# A nanobody against a Winogradskyella DUF4377 protein

The binder covers a surface of strands and adjoining loops, with aromatic and acidic side chains, on a DUF4377 domain-containing protein from Winogradskyella. All structures and binding effects here are computed, not measured, and may be mistaken.

Target sequence: MKALFIAIFVGFSLLQEPEVFTLEATFIEYEDETFYFEDKDEKQYAFSSQNEVSKNQFDLTKGDFANKKFKIKYVVETEMDDDDEEYEVFKIISLELLK

Starting nanobody, numbered sequentially: QVQLQESGGGLVQAGGSLRLSCAASGSLSNLLFMDWDRQAPGKQRELVATIYSTGSTDYADSVKGRFTISRDNAKNTVYLQMNSLKPEDTAVYYCNAVKVGRDPLVENYWGQGTQVTVSS

Computed backbone of the complex, before any changes:
């Protein structure tokens, strides 16, 4: 049979890649360990970090990228607060500079 | 949701001091920062002081050295200590809490404000 075939399929499903989300927004500033963006409807967004790939594309902690528009790809991660309560944080994993 | 209630405003002579309080109810998970803003009659609302979730603080130039923002973690309360008050500090003072929602969307919550009047 097909036990190896089924195991491979199940193994792939159990590894589940993190869901990637997309946002188009203008970079406002990096302040107090937080990356702030604003979209065309003046809604604001906050990200907690950049991964190494996105830093290699555009390191938002350096250079002058204020008021530059990006296509942002990000993932959601879980962290623990001081009371051992879980909360979600948002990590930038890719940046594409837009016109 | 988050509700904010300011207190501690009032009438004070120039050179005097007041301490404003902002008590928060509801969840402050994913808090980014809390602000004190003020608005004098006929003027635009202006940022006075900020305390970040990291504990860092920032101040408007007009209040540096006179005002101190602080937070009591146990009481879920933010304070604004205002010393050496001047007539130009007369305004309604608003507390603001800014946090991240379930998406990376920034959420703002405002109190109703407390009046501070500094007489010369």
């Amino acid at each position: 049979m097909k036990a190896l075939f089924i195991a491979i399929f199940v193994g792939f499903s159990l590894l589940q890649e993190p869901e990637v989300f997309t946002l188009e927004a203008t970079f406002i500033e990096y302040e107090d360990e937080t990356f702030y963006f604003e979209d065309k409807d003046e809604k604001q967004y906050a990200f907690s970090s950049q991964n190494e790939v996105s830093k290699n594309q555009f390191d938002l902690t350096k250079g002058d990228f204020a008021n530059k528009k990006f296509k942002i790809k990000y993932v959601v991660e879980t962290e623990m607060d001081d009371d051992d309560e879980e909360y979600e944080v948002f990590k930038i994993i890719s940046l594409e500079l837009l016109k | 949701q988050v509700q904010l209630q300011e207190s501690g405003g009032g009438l004070v002579q120039a050179g005097g001091s007041l301490r404003l309080s902002c008590a928060a109810s509801g969840s402050l998970s994913n808090l980014l920062f809390m602000d004190w803003d003020r608005q004098a009659p006929g003027k635009q609302r202006e940022l006075v002081a900020t305390i970040y979730s990291t504990g860092s603080t920032d101040y408007a130039d007009s209040v540096k050295g006179r005002f101190t923002i602080s937070r009591d973690n146990a009481k879920n309360t933010v304070y604004l200590q205002m010393n050496s008050l001047k007539p130009e500090d007369t305004a309604v003072y608003y507390c603001n809490a800014v946090k991240v929602g379930r998406d990376p969307l920034v959420e703002n919550y405002w109190g109703q404000g407390t009046q501070v009047t500094v007489s010369s």

Each design is compared with the parent, the best design so far.

## Design 1

Q: Does L32->M + G101->N make the binder stick better?

A: No, predicted binding is far worse. In the parent, CDR1's L32 rests against target Y36 and A46, while CDR3's G101 grazes target F90. The variant has no reliable placement, so its contacts cannot tell us which swap matters.

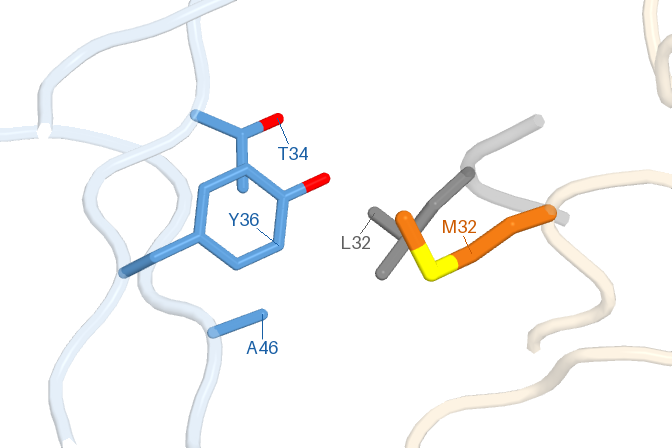
L32->M near target T34, Y36 and A46, with the old side chain gray, the new one orange and the target's residues blue. In every panel, a dashed line is a polar contact in that particular model; the discussion ignores those that don't recur across predictions.

## Design 2

Q: Is the binder worse than the parent after D103->Y?

A: Yes, it is predicted to bind worse. Both side chains at this CDR3 position only brush target F90. The ring finds no substantial aromatic contact, but that leaves the decline unexplained.

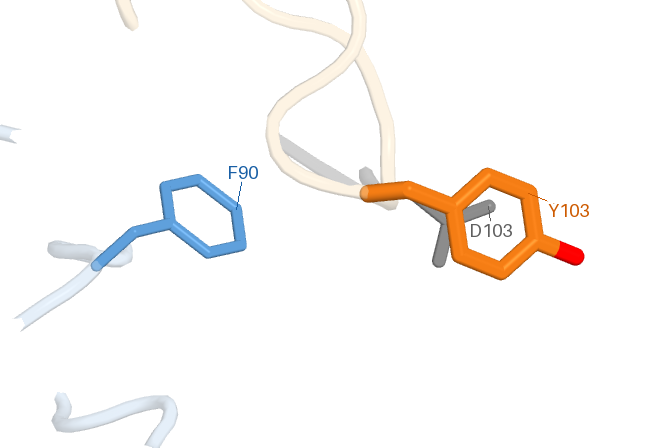
D103->Y with target F90.

## Design 3

Q: True or false: P104->G + V106->L would favor binding.

A: False; it is expected to disfavor binding. Both CDR3 positions keep their backbone hydrogen bonds, 104 to target A46 and 106 to target Q44, and leucine also reaches target Y36. However, glycine loses proline's contacts with target F47, Y74 and F90, and binder Y52 loses its hydrogen bond to target E31. Removing proline's rigid ring is a plausible cause, though neither swap is isolated.

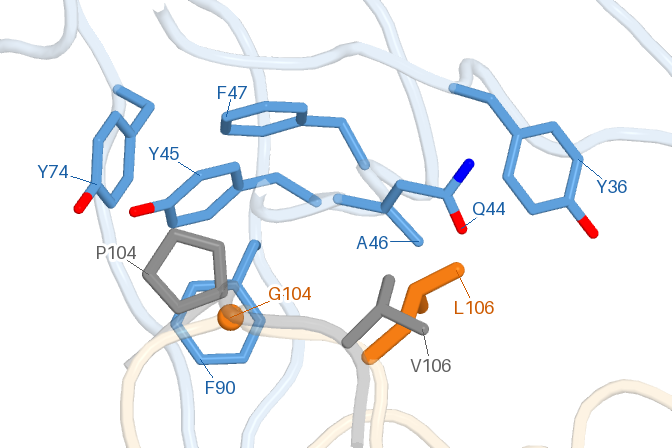
P104->G + V106->L with target Y36, Q44, A46, F47, Y74 and F90.

## Design 4

Q: Weaker or stronger: the binder with N30->T + L32->F?

A: Far weaker, by prediction. In the parent's CDR1, N30 touches target Y87 and hydrogen-bonds to the backbone of target E88, while L32 meets target Y36 and A46. Phenylalanine may be too bulky, but the variant's position is too uncertain to tell.

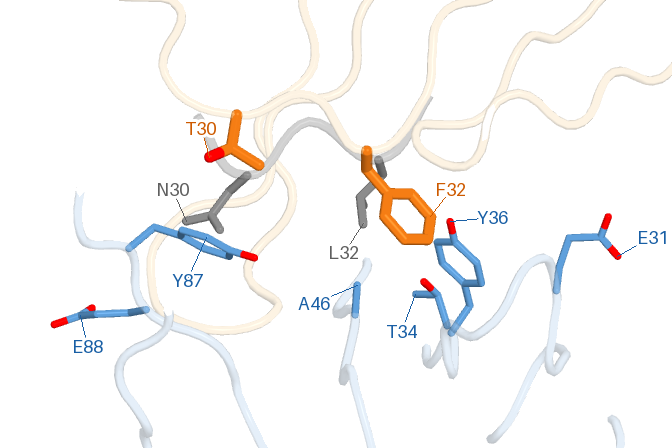
N30->T + L32->F laid onto the parent's pose, with target Y36, A46, Y87 and E88.

## Design 5

Q: Does Y52->D improve binding?

A: No, predicted binding stays roughly level. CDR2's Y52 lies against target E31 and D32, hydrogen-bonding to E31. Aspartate gives this up and puts negative charge near target D32, which binder T54 also stops contacting. These losses do not explain the steady outcome.

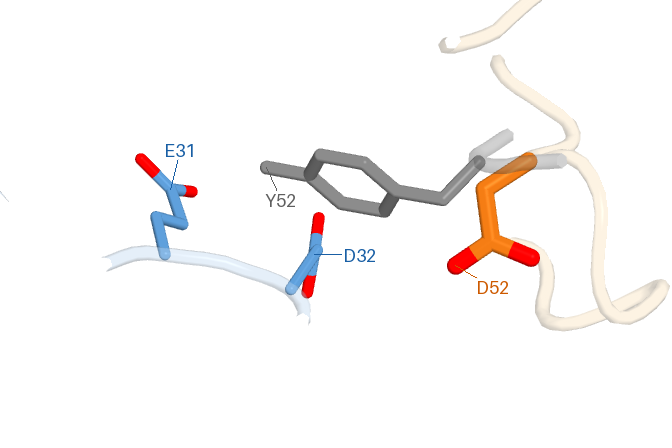
Y52->D with target E31 and D32.

## Design 6

Q: Is the binder worse after L32->E?

A: Yes, it is predicted to bind far worse. Leucine offers a nonpolar surface to target Y36 and A46. With glutamate, no dependable binding arrangement emerges, perhaps because burying a charge there is costly.

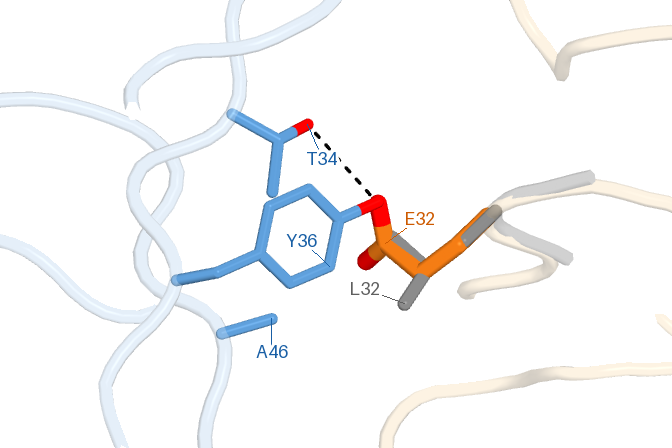
L32->E with target T34, Y36 and A46.

## Design 7

Q: True or false: V100->T would favor binding.

A: True, by prediction, and this design becomes the parent. Both residues sit against target F90 from CDR3. Threonine keeps valine's branched shape while replacing a methyl with a hydroxyl. That may suit a partly exposed position, but no new target contact explains the gain.

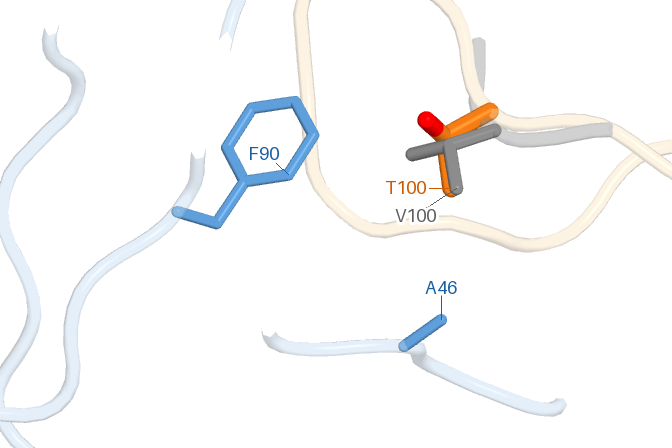
V100->T with target A46 and F90.

## Design 8

Q: Weaker or stronger: the binder with G101->S?

A: Neither, by prediction, so the parent stays. Glycine and serine both only skim target E88 and F90, suggesting that this CDR3 position has room for a small side chain but little use for it.

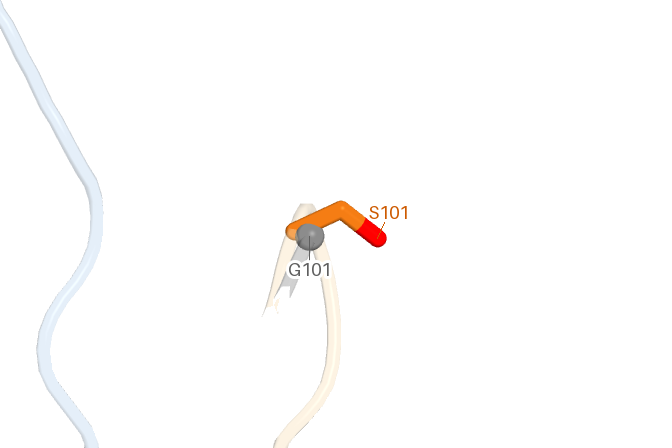
G101->S, with no target residue close enough to be drawn.

## Design 9

Q: Does T54->R + D103->Y tighten binding?

A: No, predicted binding is about the same. CDR2's position 54 still touches target D32 but trades its hydrogen bond there for a salt bridge with target E33. Binder Y103 now contacts target F21. Since D103->Y alone hurts in design 2, arginine may be compensating, although the parents differ.

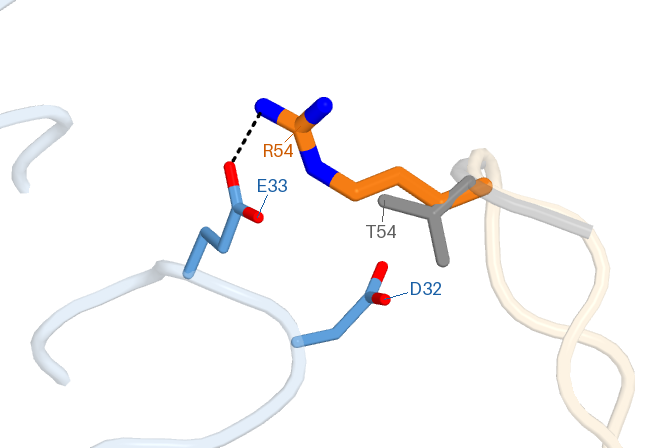
T54->R with target D32 and E33.

## Design 10

Q: Is the binder worse after Y52->R?

A: No, it is predicted to bind about the same. Arginine replaces tyrosine's contacts with salt bridges to target E31 and D32. With aspartate also neutral in design 5, charge at binder position 52 seems to matter little.

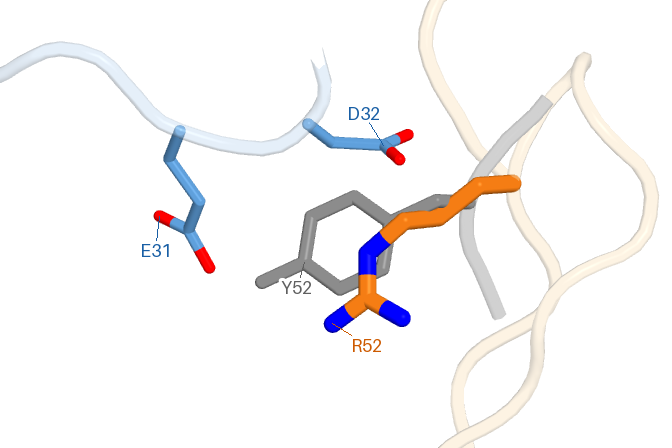
Y52->R with target E31 and D32.

## Design 11

Q: True or false: V106->Y would favor binding.

A: False; it is expected to disfavor binding. Tyrosine keeps the backbone hydrogen bond to target Q44 and the contact with target Y45, but reaches target Y36 while losing A46. A large ring probably fits this strand less well than compact valine.

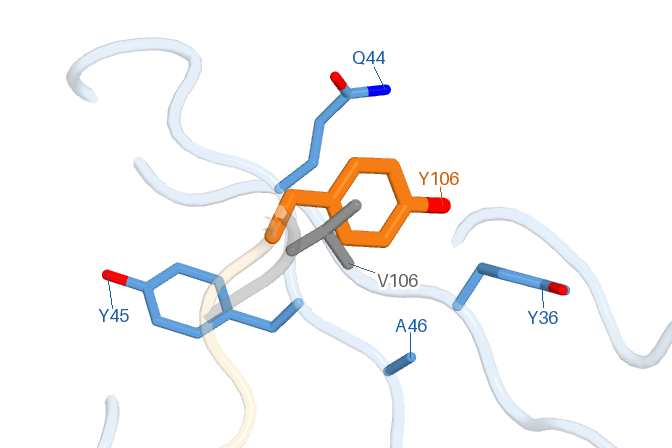
V106->Y with target Y36, Q44, Y45 and A46.

## Design 12

Q: Weaker or stronger: the binder with S56->R?

A: Stronger, by prediction, making this the new parent. CDR2's serine hydrogen-bonds to target D32, whereas arginine forms salt bridges with both target E31 and D32. Its long, positive side chain plausibly complements this acidic pair, even though binder D58 now sits near the like charge of target E31.

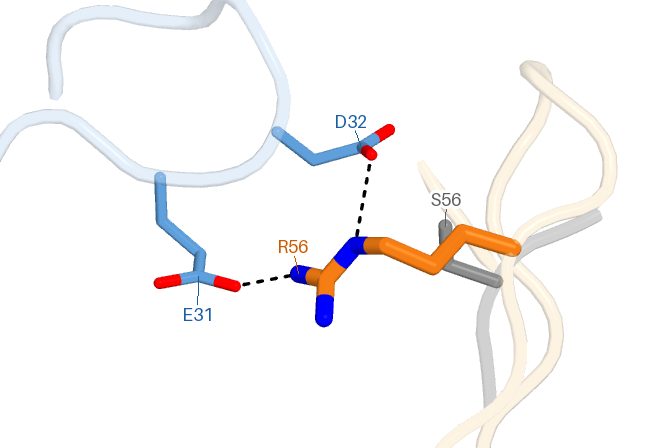
S56->R with target E31 and D32.

## Design 13

Q: Does V106->I help the binder hold on?

A: No, predicted binding stays roughly where it is. Isoleucine preserves valine's backbone hydrogen bond and its contacts with target Q44, Y45 and A46, and adds target Y36. The extra carbon seems to fit without bringing a benefit.

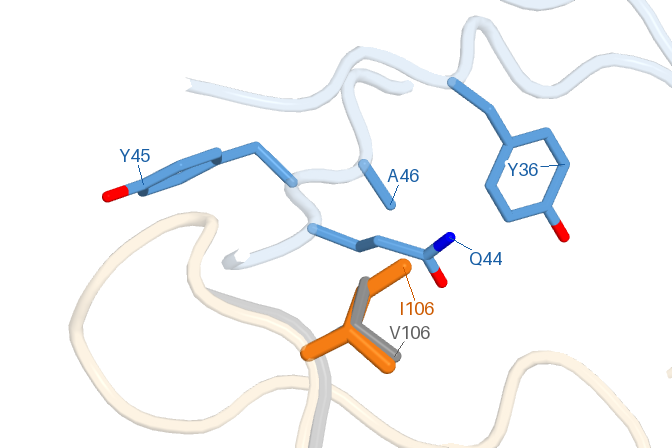
V106->I with target Y36, Q44, Y45 and A46.

## Design 14

Q: Is the binder worse after Y52->N + P104->T?

A: Yes, it is predicted to bind far worse. In the parent, Y52 meets target E31 and D32, while P104 nestles among target Y45, F47, Y74 and F90. The variant cannot be placed with confidence. Position 52 tolerates other swaps, so losing proline is the likelier cause, though unproven.

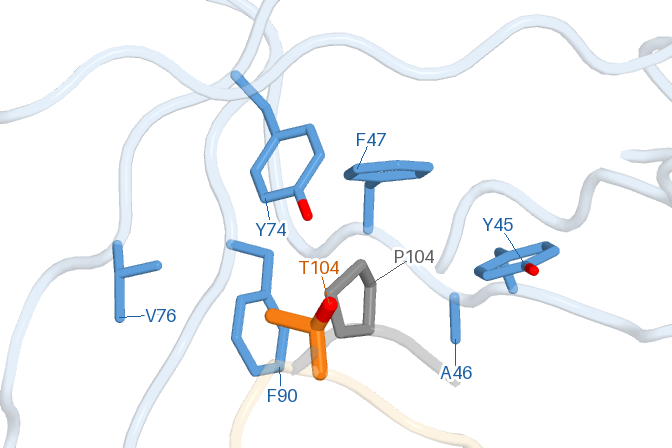
P104->T laid onto the parent's pose, with target Y45, F47, Y74 and F90.

## Design 15

Q: True or false: N30->S + T54->S would favor binding.

A: True, by prediction, and both swaps pass into the new parent. In CDR1, position 30 exchanges a hydrogen bond to target E88's backbone for contact with target Y87. In CDR2, serine keeps the hydrogen bond to target D32 with less surrounding contact. Smaller side chains may let the loops settle better, but neither swap can be credited separately.

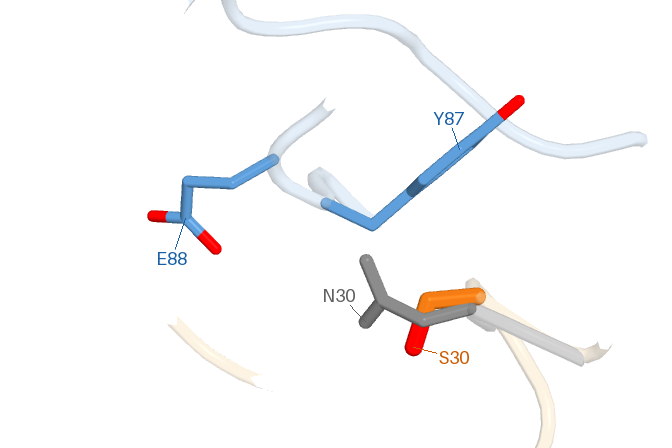
N30->S with target Y87 and E88.

## Design 16

Q: Weaker or stronger: the binder with T100->I + R102->K?

A: Far weaker, by prediction. In CDR3, isoleucine keeps the contact with target F90 and adds target A46. Lysine makes no lasting target contact, where arginine grazes target E88 and F90. Crowding at 100 or the loss of arginine could matter, but these modest contact changes do not explain so large a drop.

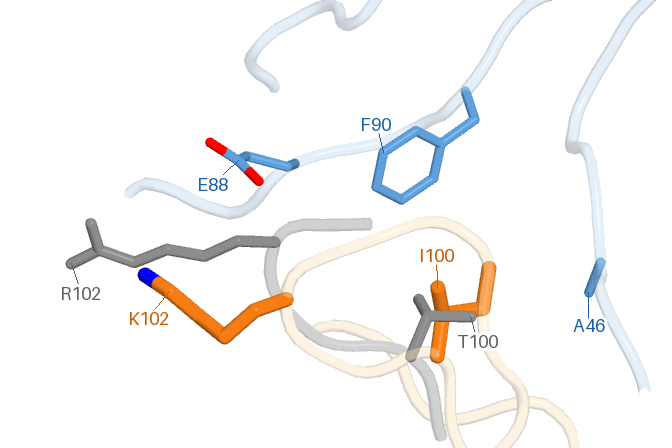
T100->I + R102->K with target A46, E88 and F90.

## Design 17

Q: Does L32->M make the binder stick better?

A: No, predicted binding is far worse. Methionine keeps leucine's contact with target A46 and adds target Y36, yet binder Y52 loses touch with target E31 and binder S54 loses its hydrogen bond to target D32. The longer, unbranched side chain may shift the binder enough to disturb CDR2. This swap could also account for design 1.

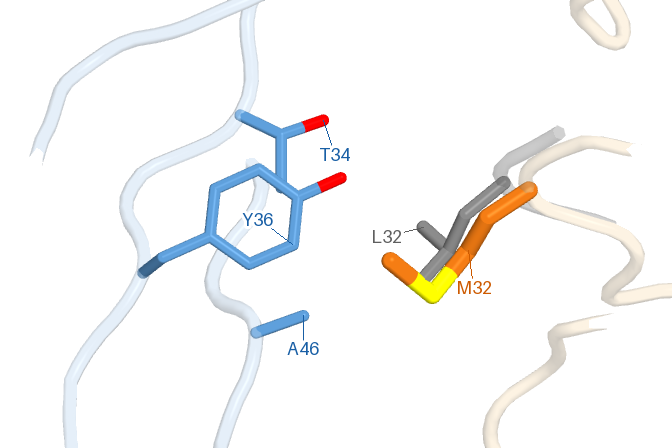
L32->M with target T34, Y36 and A46.

## What the target wants

The best is design 15, carrying N30->S + T54->S + S56->R + V100->T. It is predicted to bind far better than the start, with a confidently modelled interface.

Final sequence: QVQLQESGGGLVQAGGSLRLSCAASGSLSSLLFMDWDRQAPGKQRELVATIYSSGRTDYADSVKGRFTISRDNAKNTVYLQMNSLKPEDTAVYYCNAVKTGRDPLVENYWGQGTQVTVSS

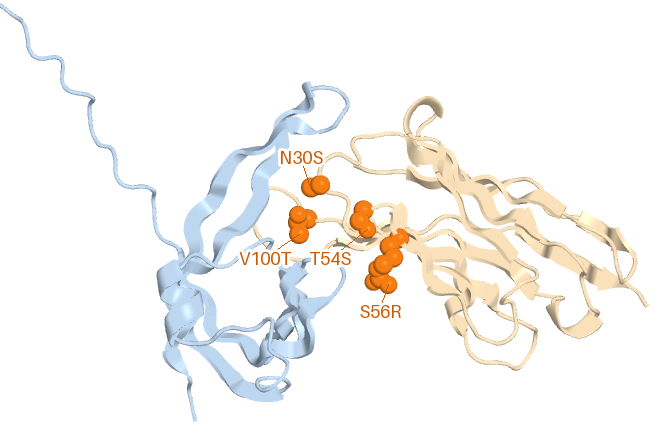
The final complex, with the target pale blue, the binder pale orange and side chains that differ from the start as orange spheres.

In CDR3, the predictions favor proline at 104 among the target's aromatic rings and valine or isoleucine at 106, with backbone hydrogen bonds to target A46 and Q44 respectively. Between them, binder L105 lies against target K43 and Y45. Threonine is preferred to valine at 100, beside target F90.

In CDR1, they favor leucine at 32 against target A46, with binder S29 hydrogen-bonding to target D81 and binder S30 touching target Y87. In CDR2, they favor arginine at 56 facing target E31 and D32, alongside a small hydrogen-bonding residue at 54. Binder position 52 is permissive.

The predictions argue against replacing binder L32 or P104, although P104 is only changed in pairs. They also disfavor tyrosine at 106, tyrosine alone at 103, and T100->I + R102->K together.